User: The target is a DUF1120 domain-containing protein from Cronobacter.

Target sequence: MEKTMFNKIVLAGVVMTALAGAAHAADSVELKVKGTLVNGACDISLDKNEINVGTIPVKNLTYSESENAYWTQHYDATLSLTCGTAMPVAFMTTDNNPDSRISVNSAVGVFGLGKTEAGDKIGVYTVFANKKPASVNGEEASVLYSTNSGSTWNSGTTGLTASPNDYYTVAKKGASTPEPLTTATIPLDVQVAFSKAMADKISDSQAFSGSTTFTLRYI

Starting binder: QKDDFDFPELTKQKKKLQKEYKKLMKKLKKYKKNGASRDTIKRVEFQIMEIGRELWPIERELKQ

The predicted pose of the binder on its target:
């Protein structure tokens, strides 16, 4: 190995520090760069790439008076995280059709189903964790959420949201902090909704397609 | 749990959940207006969505 490459390892000792102006005007100030380089990567995957709800007559949906919307049955998917060495990781979601989201009576519809050819928003779907237990390293786990990019974590029933600061991770059952993982499985519950207004407009049929990207975040 | 013969109990349960749904919706509107933290808003939103998901099987059984 070249001696210059050996110096890369020492970089991990640098600490981000800035001198505050409260003391006195300083002739110099330090910027530290700090981080951790790991030799293990993590993978994120789903047990299925598509939930095809098929052709659904509106009359077969369940109308929710409180939401003024029609709902499908529940659908399942399982998210898996695997790491080469145990490390705390999170994921975030992206709605690939963000402009197509509608409000279903102010309930959080978190992912859009796209638009009709005329530009009308078709509907939304929800993705929930913690409806069934997750697992981490072969033990029972739950999903935690953060609204501040992993700085603090909250527990409870967790709907996934496509906000750039919304992170999700696993913890051992009853714990409130991320668990370093080599394996995790996260059961997801999906349900689709259409506004009554959209359902009333359909004269023939309306195809729809929503898309969510799950992205690893190292924490 | 009883099936169709328990319509009064399912209807009573539905009305109770719908009342709580409306209460939480008002609470959410107040929190958004008052600038509550995003964590506080998200917790109320999850409560609302959870009641909606509890209502779904009841509304399906009653066949609105």
């Amino acid at each position: 190995m070249e001696k210059t490459m050996f110096n890369k390892i020492v970089l991990a000792g640098v600490v981000m520090t800035a001198l505050a102006g409260a003391a006195h005007a300083a002739d110099s100030v330090e910027l530290k760069v700090k981080g951790t380089l790991v030799n293990g990567a993590c993978d994120i995957s789903l047990d299925k790439n598509e939930i095809n709800v098929g052709t659904i007559p509106v009359k077969n949906l369940t109308y929710s008076e409180s939401e003024n919307a029609y709902w499908t049955q529940h659908y399942d998917a399982t998210l898996s995280l695997t790491c080469g060495t145990a490390m705390p990781v999170a994921f975030m979601t992206t709605d690939n059709n963000p402009d197509s989201r509608i409000s279903v009576n102010s309930a959080v519809g978190v992912f859009g189903l796209g638009k009709t050819e005329a530009g009308d928003k078709i509907g939304v779907y929800t993705v929930f964790a913690n409806k069934k237990p997750a697992s981490v390293n072969g033990e029972e786990a739950s999903v935690l959420y953060s609204t501040n990019s992993g700085s603090t974590w909250n527990s409870g029933t967790t709907g996934l949201t496509a906000s750039p600061n919304d992170y999700y991770t696993v913890a051992k059952k009853g714990a409130s902090t991320p668990e370093p993982l080599t394996t995790a499985t996260i059961p997801l519950d999906v349900q689709v909704a259409f506004s009554k207004a959209m359902a009333d407009k359909i004269s023939d049929s309306q195809a729809f397609s929503g898309s969510t990207t799950f992205t690893l975040r190292y924490i | 749990q009883k099936d169709d013969f328990d319509f009064p109990e399912l209807t009573k349960q539905k009305k109770k959940l719908q009342k709580e749904y409306k209460k939480l919706m008002k609470k959410l509107k107040k929190y958004k207006k008052n600038g509550a933290s995003r964590d506080t808003i998200k917790r109320v939103e999850f409560q609302i969505m959870e009641i909606g998901r509890e209502l779904w099987p009841i509304e399906r059984e009653l066949k609105q």

Expert: All structures and effects on binding here are a model's predictions, presumably reasonable guesses but not measurements.

User: The binder's Lys42, in its second helix, lies against the target's Tyr145, hydrogen-bonds to Thr161 and Tyr168, and forms a salt bridge with Asp166. Does alanine in place of Lys42 hurt or help?

Expert: It hurts predicted binding, so the starting design remains the incumbent, the best so far. The mutant has no reliable placement, but a methyl group presumably cannot reach those polar partners.

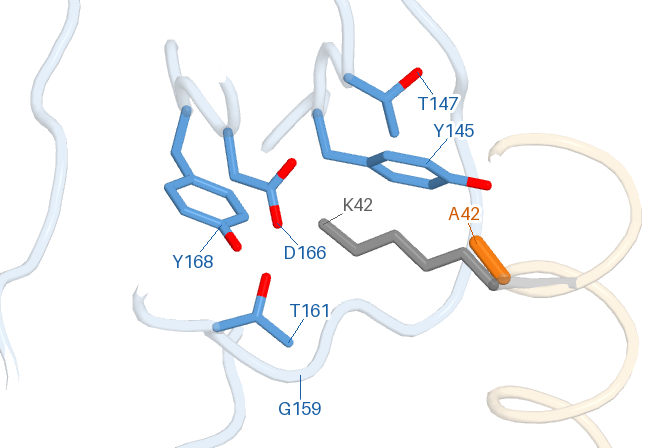
Alanine replacing binder Lys42, overlaid on the starting pose near Tyr145, Thr161, Asp166 and Tyr168, with the old side chain gray, the new one orange and target residues blue. Here and below, any dashes link polar atoms that lie close in one sampled model; a bond that most other predictions lack is treated as absent in the text.

User: Further along that helix, Arg60 only grazes the target's Thr62. If I introduce serine in place of Arg60, does binding go down?

Expert: No, predicted binding holds about steady, and the incumbent stays. The mutant's pose is uncertain, though such a faint contact may leave little to lose.

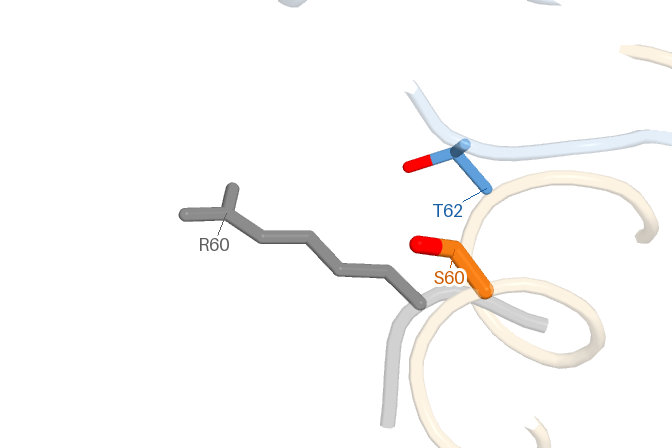
Serine replacing binder Arg60, overlaid on the starting pose near target Thr62.

User: The binder's Met49 rests on the target's Val108, Thr126 and Phe128. Tighter or looser binding with lysine in place of Met49?

Expert: Looser, by prediction. No dependable pose emerges, but burying a charge against this largely nonpolar patch is probably costly.

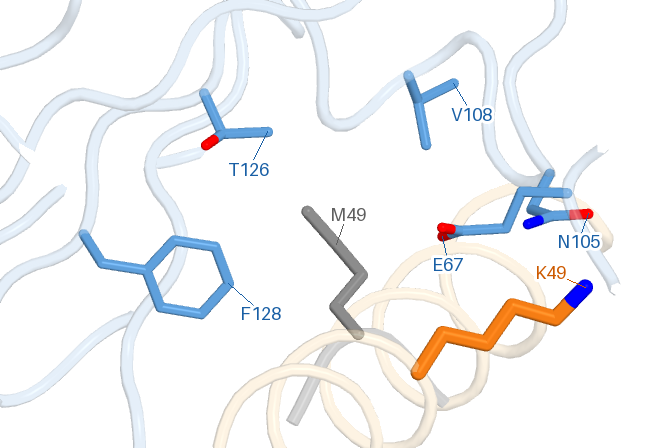
Lysine replacing binder Met49, with target Val108, Thr126 and Phe128.

User: The binder's Glu50 forms a salt bridge with the target's Lys131. How does a mutant with histidine in place of Glu50 compare with the incumbent?

Expert: It falls short in predicted affinity. Its contacts are unresolved, though a mostly neutral histidine would give up the attraction to Lys131.

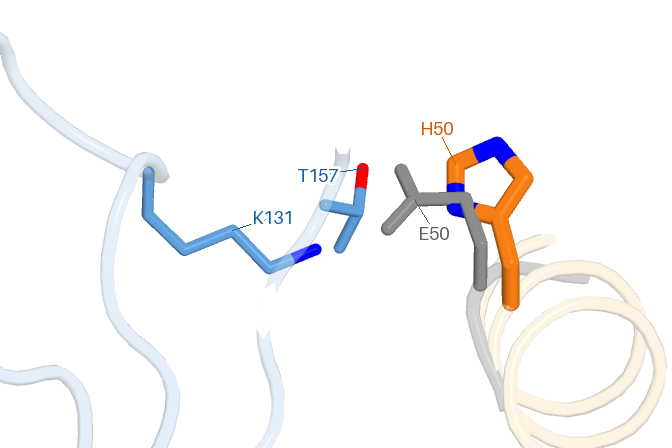
Histidine replacing binder Glu50, with target Lys131 and Thr157.

User: Back at the binder's Lys42 and its polar partners, what is the impact of glutamine in place of the lysine?

Expert: Computed binding strength decreases, and the model cannot place the mutant with confidence. Glutamine can hydrogen-bond but is shorter and neutral, suggesting that reach or the charge pairing with the target's Asp166 matters.

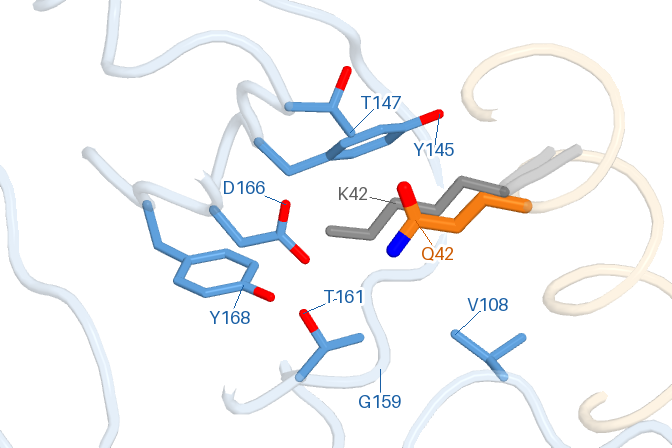
Glutamine replacing binder Lys42, with target Tyr145, Thr161, Asp166 and Tyr168.

User: Does isoleucine in place of Glu50, the binder's partner for target Lys131, improve the fit?

Expert: No, predicted binding worsens, again without a trustworthy pose. Isoleucine and histidine both lack a negative charge, which points to the salt bridge as the shared loss.

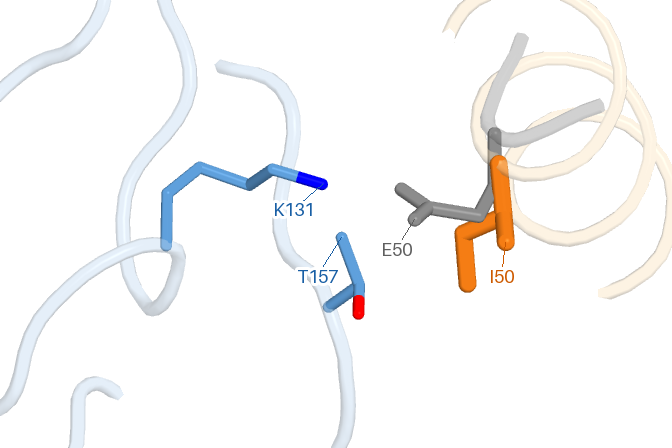
Isoleucine replacing binder Glu50, overlaid on the starting pose near target Lys131 and Thr157.

User: The binder's Arg38, early in the second helix, also pairs with the target's Asp166. Say whether lysine in place of Arg38 hurts or helps.

Expert: It hurts, according to the model, which leaves the pose unsettled. The charge is preserved, so arginine's longer reach or broad hydrogen-bonding guanidinium group may be what counts.

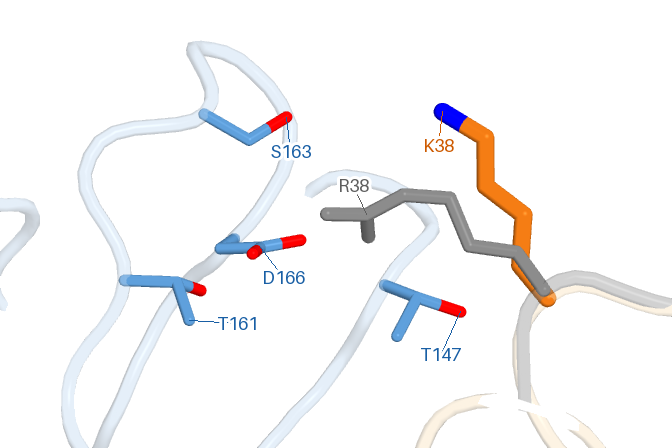
Lysine replacing binder Arg38, overlaid on the starting pose near target Thr147, Thr161, Ser163 and Asp166.

User: And if I introduce glutamate in place of Arg38, facing that same Asp166, does binding go down?

Expert: Yes, it is expected to drop. The geometry is uncertain, but two acids would likely repel. Since lysine also loses, this position seems to prefer arginine specifically.

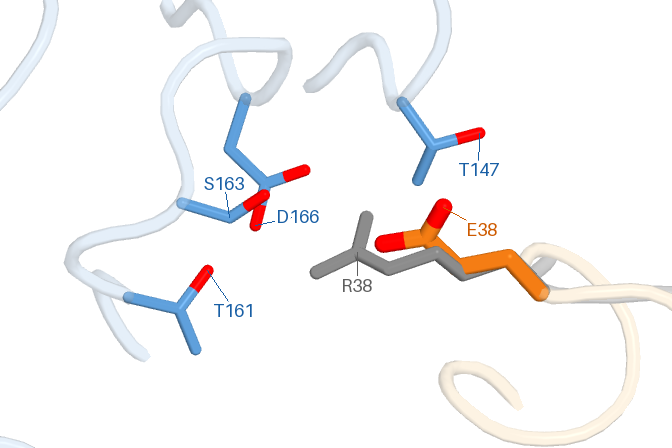
Glutamate replacing binder Arg38, overlaid on the starting pose near target Thr161, Ser163 and Asp166.

User: Tighter or looser with phenylalanine in place of Met49, the binder residue on target Val108, Thr126 and Phe128?

Expert: Looser in the prediction, with no firm placement. Taken with the lysine mutant, this suggests the patch needs a side chain that is both nonpolar and flexible, as methionine is.

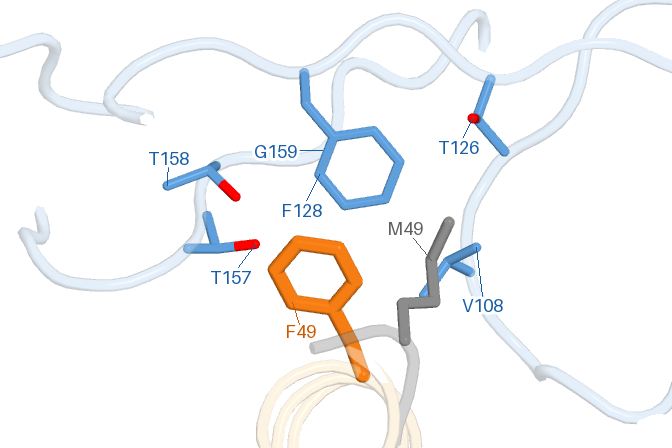
Phenylalanine replacing binder Met49, with target Val108, Thr126, Phe128 and Gly159.

User: The binder's Lys42 has the target's aromatic Tyr145 and Tyr168 among its partners. How does tryptophan in place of Lys42 compare with the incumbent?

Expert: Its modelled affinity falls short, and its pose is doubtful. Small, polar and aromatic replacements all lose here, probably because none offers a positive charge on a long, slim chain.

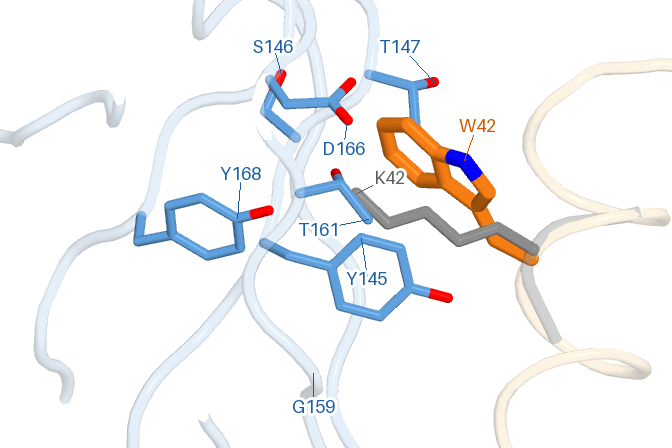
Tryptophan replacing binder Lys42, overlaid on the starting pose near target Tyr145, Thr161, Asp166 and Tyr168.

User: Late in the second helix, Glu59 just brushes the target's Thr62, Tyr63, Ser64 and Glu65. What is the impact of methionine in place of Glu59?

Expert: Predicted binding strength decreases, so the starting design is still the incumbent. The mutant cannot be placed reliably, and glutamate's slight contacts do not explain the loss.

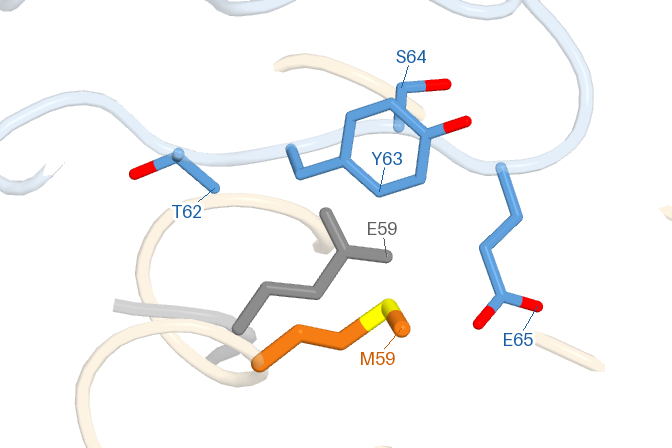
Methionine replacing binder Glu59, with target Thr62, Tyr63, Ser64 and Glu65.

User: The binder's Phe46, midway along that helix, presses against the target's Tyr145 and its Thr157, Thr158 and Gly159 loop. Does valine in place of Phe46 improve the fit?

Expert: Yes, predicted binding improves, and this mutant becomes the incumbent. Valine only skims Thr157 and Gly159, but new contacts appear elsewhere. The binder's Lys42 and Lys63 hydrogen-bond to the target backbone at Gly159 and Lys59 respectively, and Lys14, in the first helix, forms a salt bridge with the target's Glu65. Removing the bulky ring may let the binder settle more comfortably.

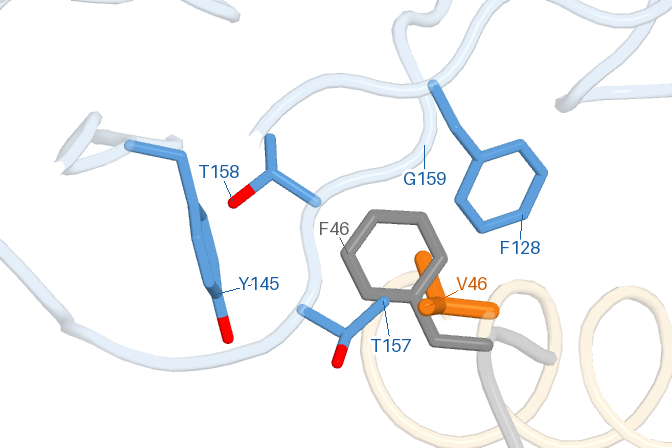
Valine replacing binder Phe46, with target Tyr145, Thr157, Thr158 and Gly159.

User: In this new incumbent, Glu45 lies against the target's Val108. Does lysine in place of Glu45 hurt or help?

Expert: It hurts predicted binding badly, and the change is dropped. No credible pose results, and a contact with valine does not explain so large a loss. Reversing the charge might disturb the binder's nearby Lys42, but that is speculation.

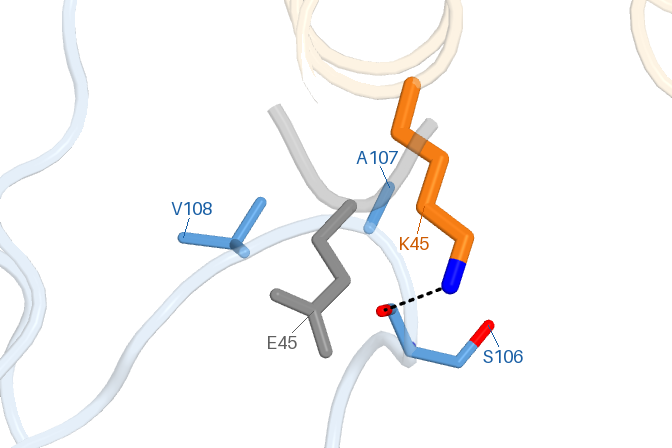
Lysine replacing binder Glu45, with target Ser106, Ala107 and Val108.

User: In the Val46 incumbent, Arg60 now rests against the target's Thr62. If I introduce leucine in place of Arg60, does binding go down?

Expert: Yes, modelled binding drops, so arginine stays. Leucine makes only faint contact with Thr62. The binder's Tyr21 gains a hydrogen bond to the backbone of target Ser106, but Glu50 loses its salt bridge with target Lys131. A shift in seating may be responsible. Serine was tolerated when this contact was marginal, so arginine need not be essential.

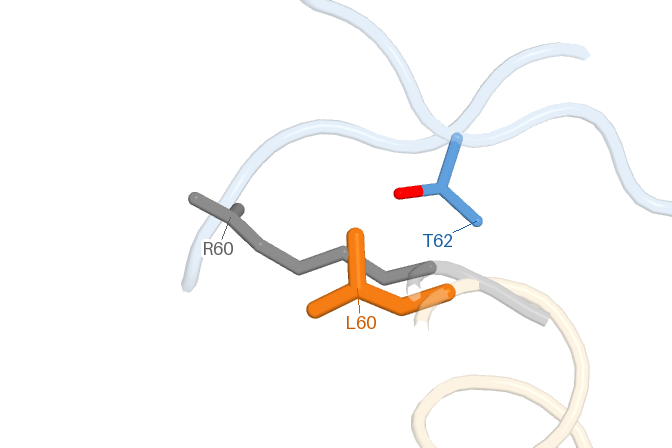
Leucine replacing binder Arg60, with target Thr62.

User: The incumbent's Arg53, in the second helix, lies on the target's Phe128, hydrogen-bonds to Thr126 and the backbone of Asp189, and forms a salt bridge with Asp189. Tighter or looser with tyrosine in place of Arg53?

Expert: Much tighter, by prediction, making this mutant the incumbent. Tyrosine sits against the target's His74, Phe128 and Lys131. Arginine's polar bonds are gone, as is a hydrogen bond from the binder's Arg38 to target Ser163. An aromatic ring probably suits the neighboring rings better, and it avoids placing a positive charge near Lys131.

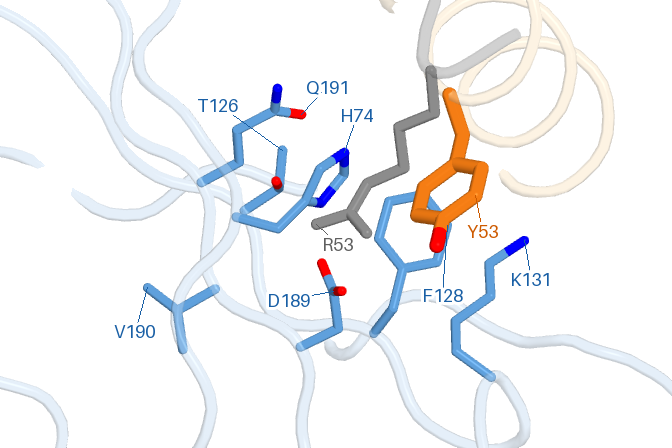
Tyrosine replacing binder Arg53, with target His74, Thr126, Phe128, Lys131 and Asp189.

User: Which design is best overall?

Expert: The one carrying valine in place of Phe46 and tyrosine in place of Arg53. It is predicted to bind far better than the start, with a confidently modelled interface.

Final sequence: QKDDFDFPELTKQKKKLQKEYKKLMKKLKKYKKNGASRDTIKRVEVQIMEIGYELWPIERELKQ

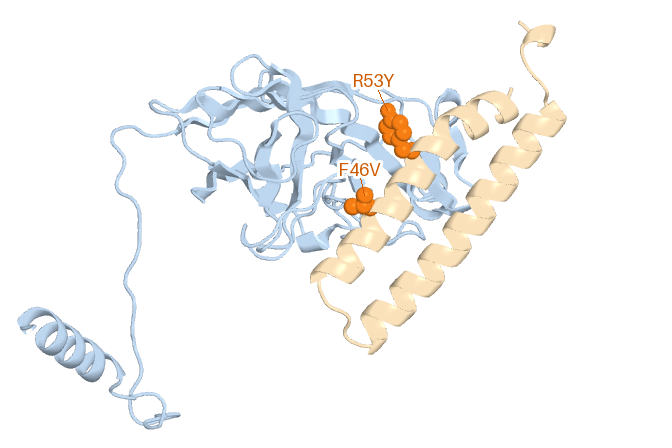
The final complex, with the target pale blue, the binder pale orange and the changed side chains, Val46 and Tyr53, as orange spheres.

User: What does this target want from a binder?

Expert: The predictions favor a helix with nonpolar packing at its center and well-matched charges alongside. Flexible Met49 and aromatic Tyr53 cover the region around the target's Phe128, while position 46 does better with compact valine than with phenylalanine. The binder's Arg38 and Lys42 pair with the target's Asp166, and Glu50 pairs with Lys131.

The binder's Trp56 also packs broadly against the target's Thr62, Trp71 through His74, and Gln191, while Lys14, Gln18 and Tyr21 of the first helix meet the target's Glu65 through Glu67. No mutant tests these positions, so their importance is inferred from the structure.

The predictions argue against replacing Arg38, Lys42 or Glu50, even swapping arginine for lysine, and against a positive charge or rigid ring at 49. They also disfavor methionine at 59, leucine at 60 and, most strongly, lysine in place of Glu45.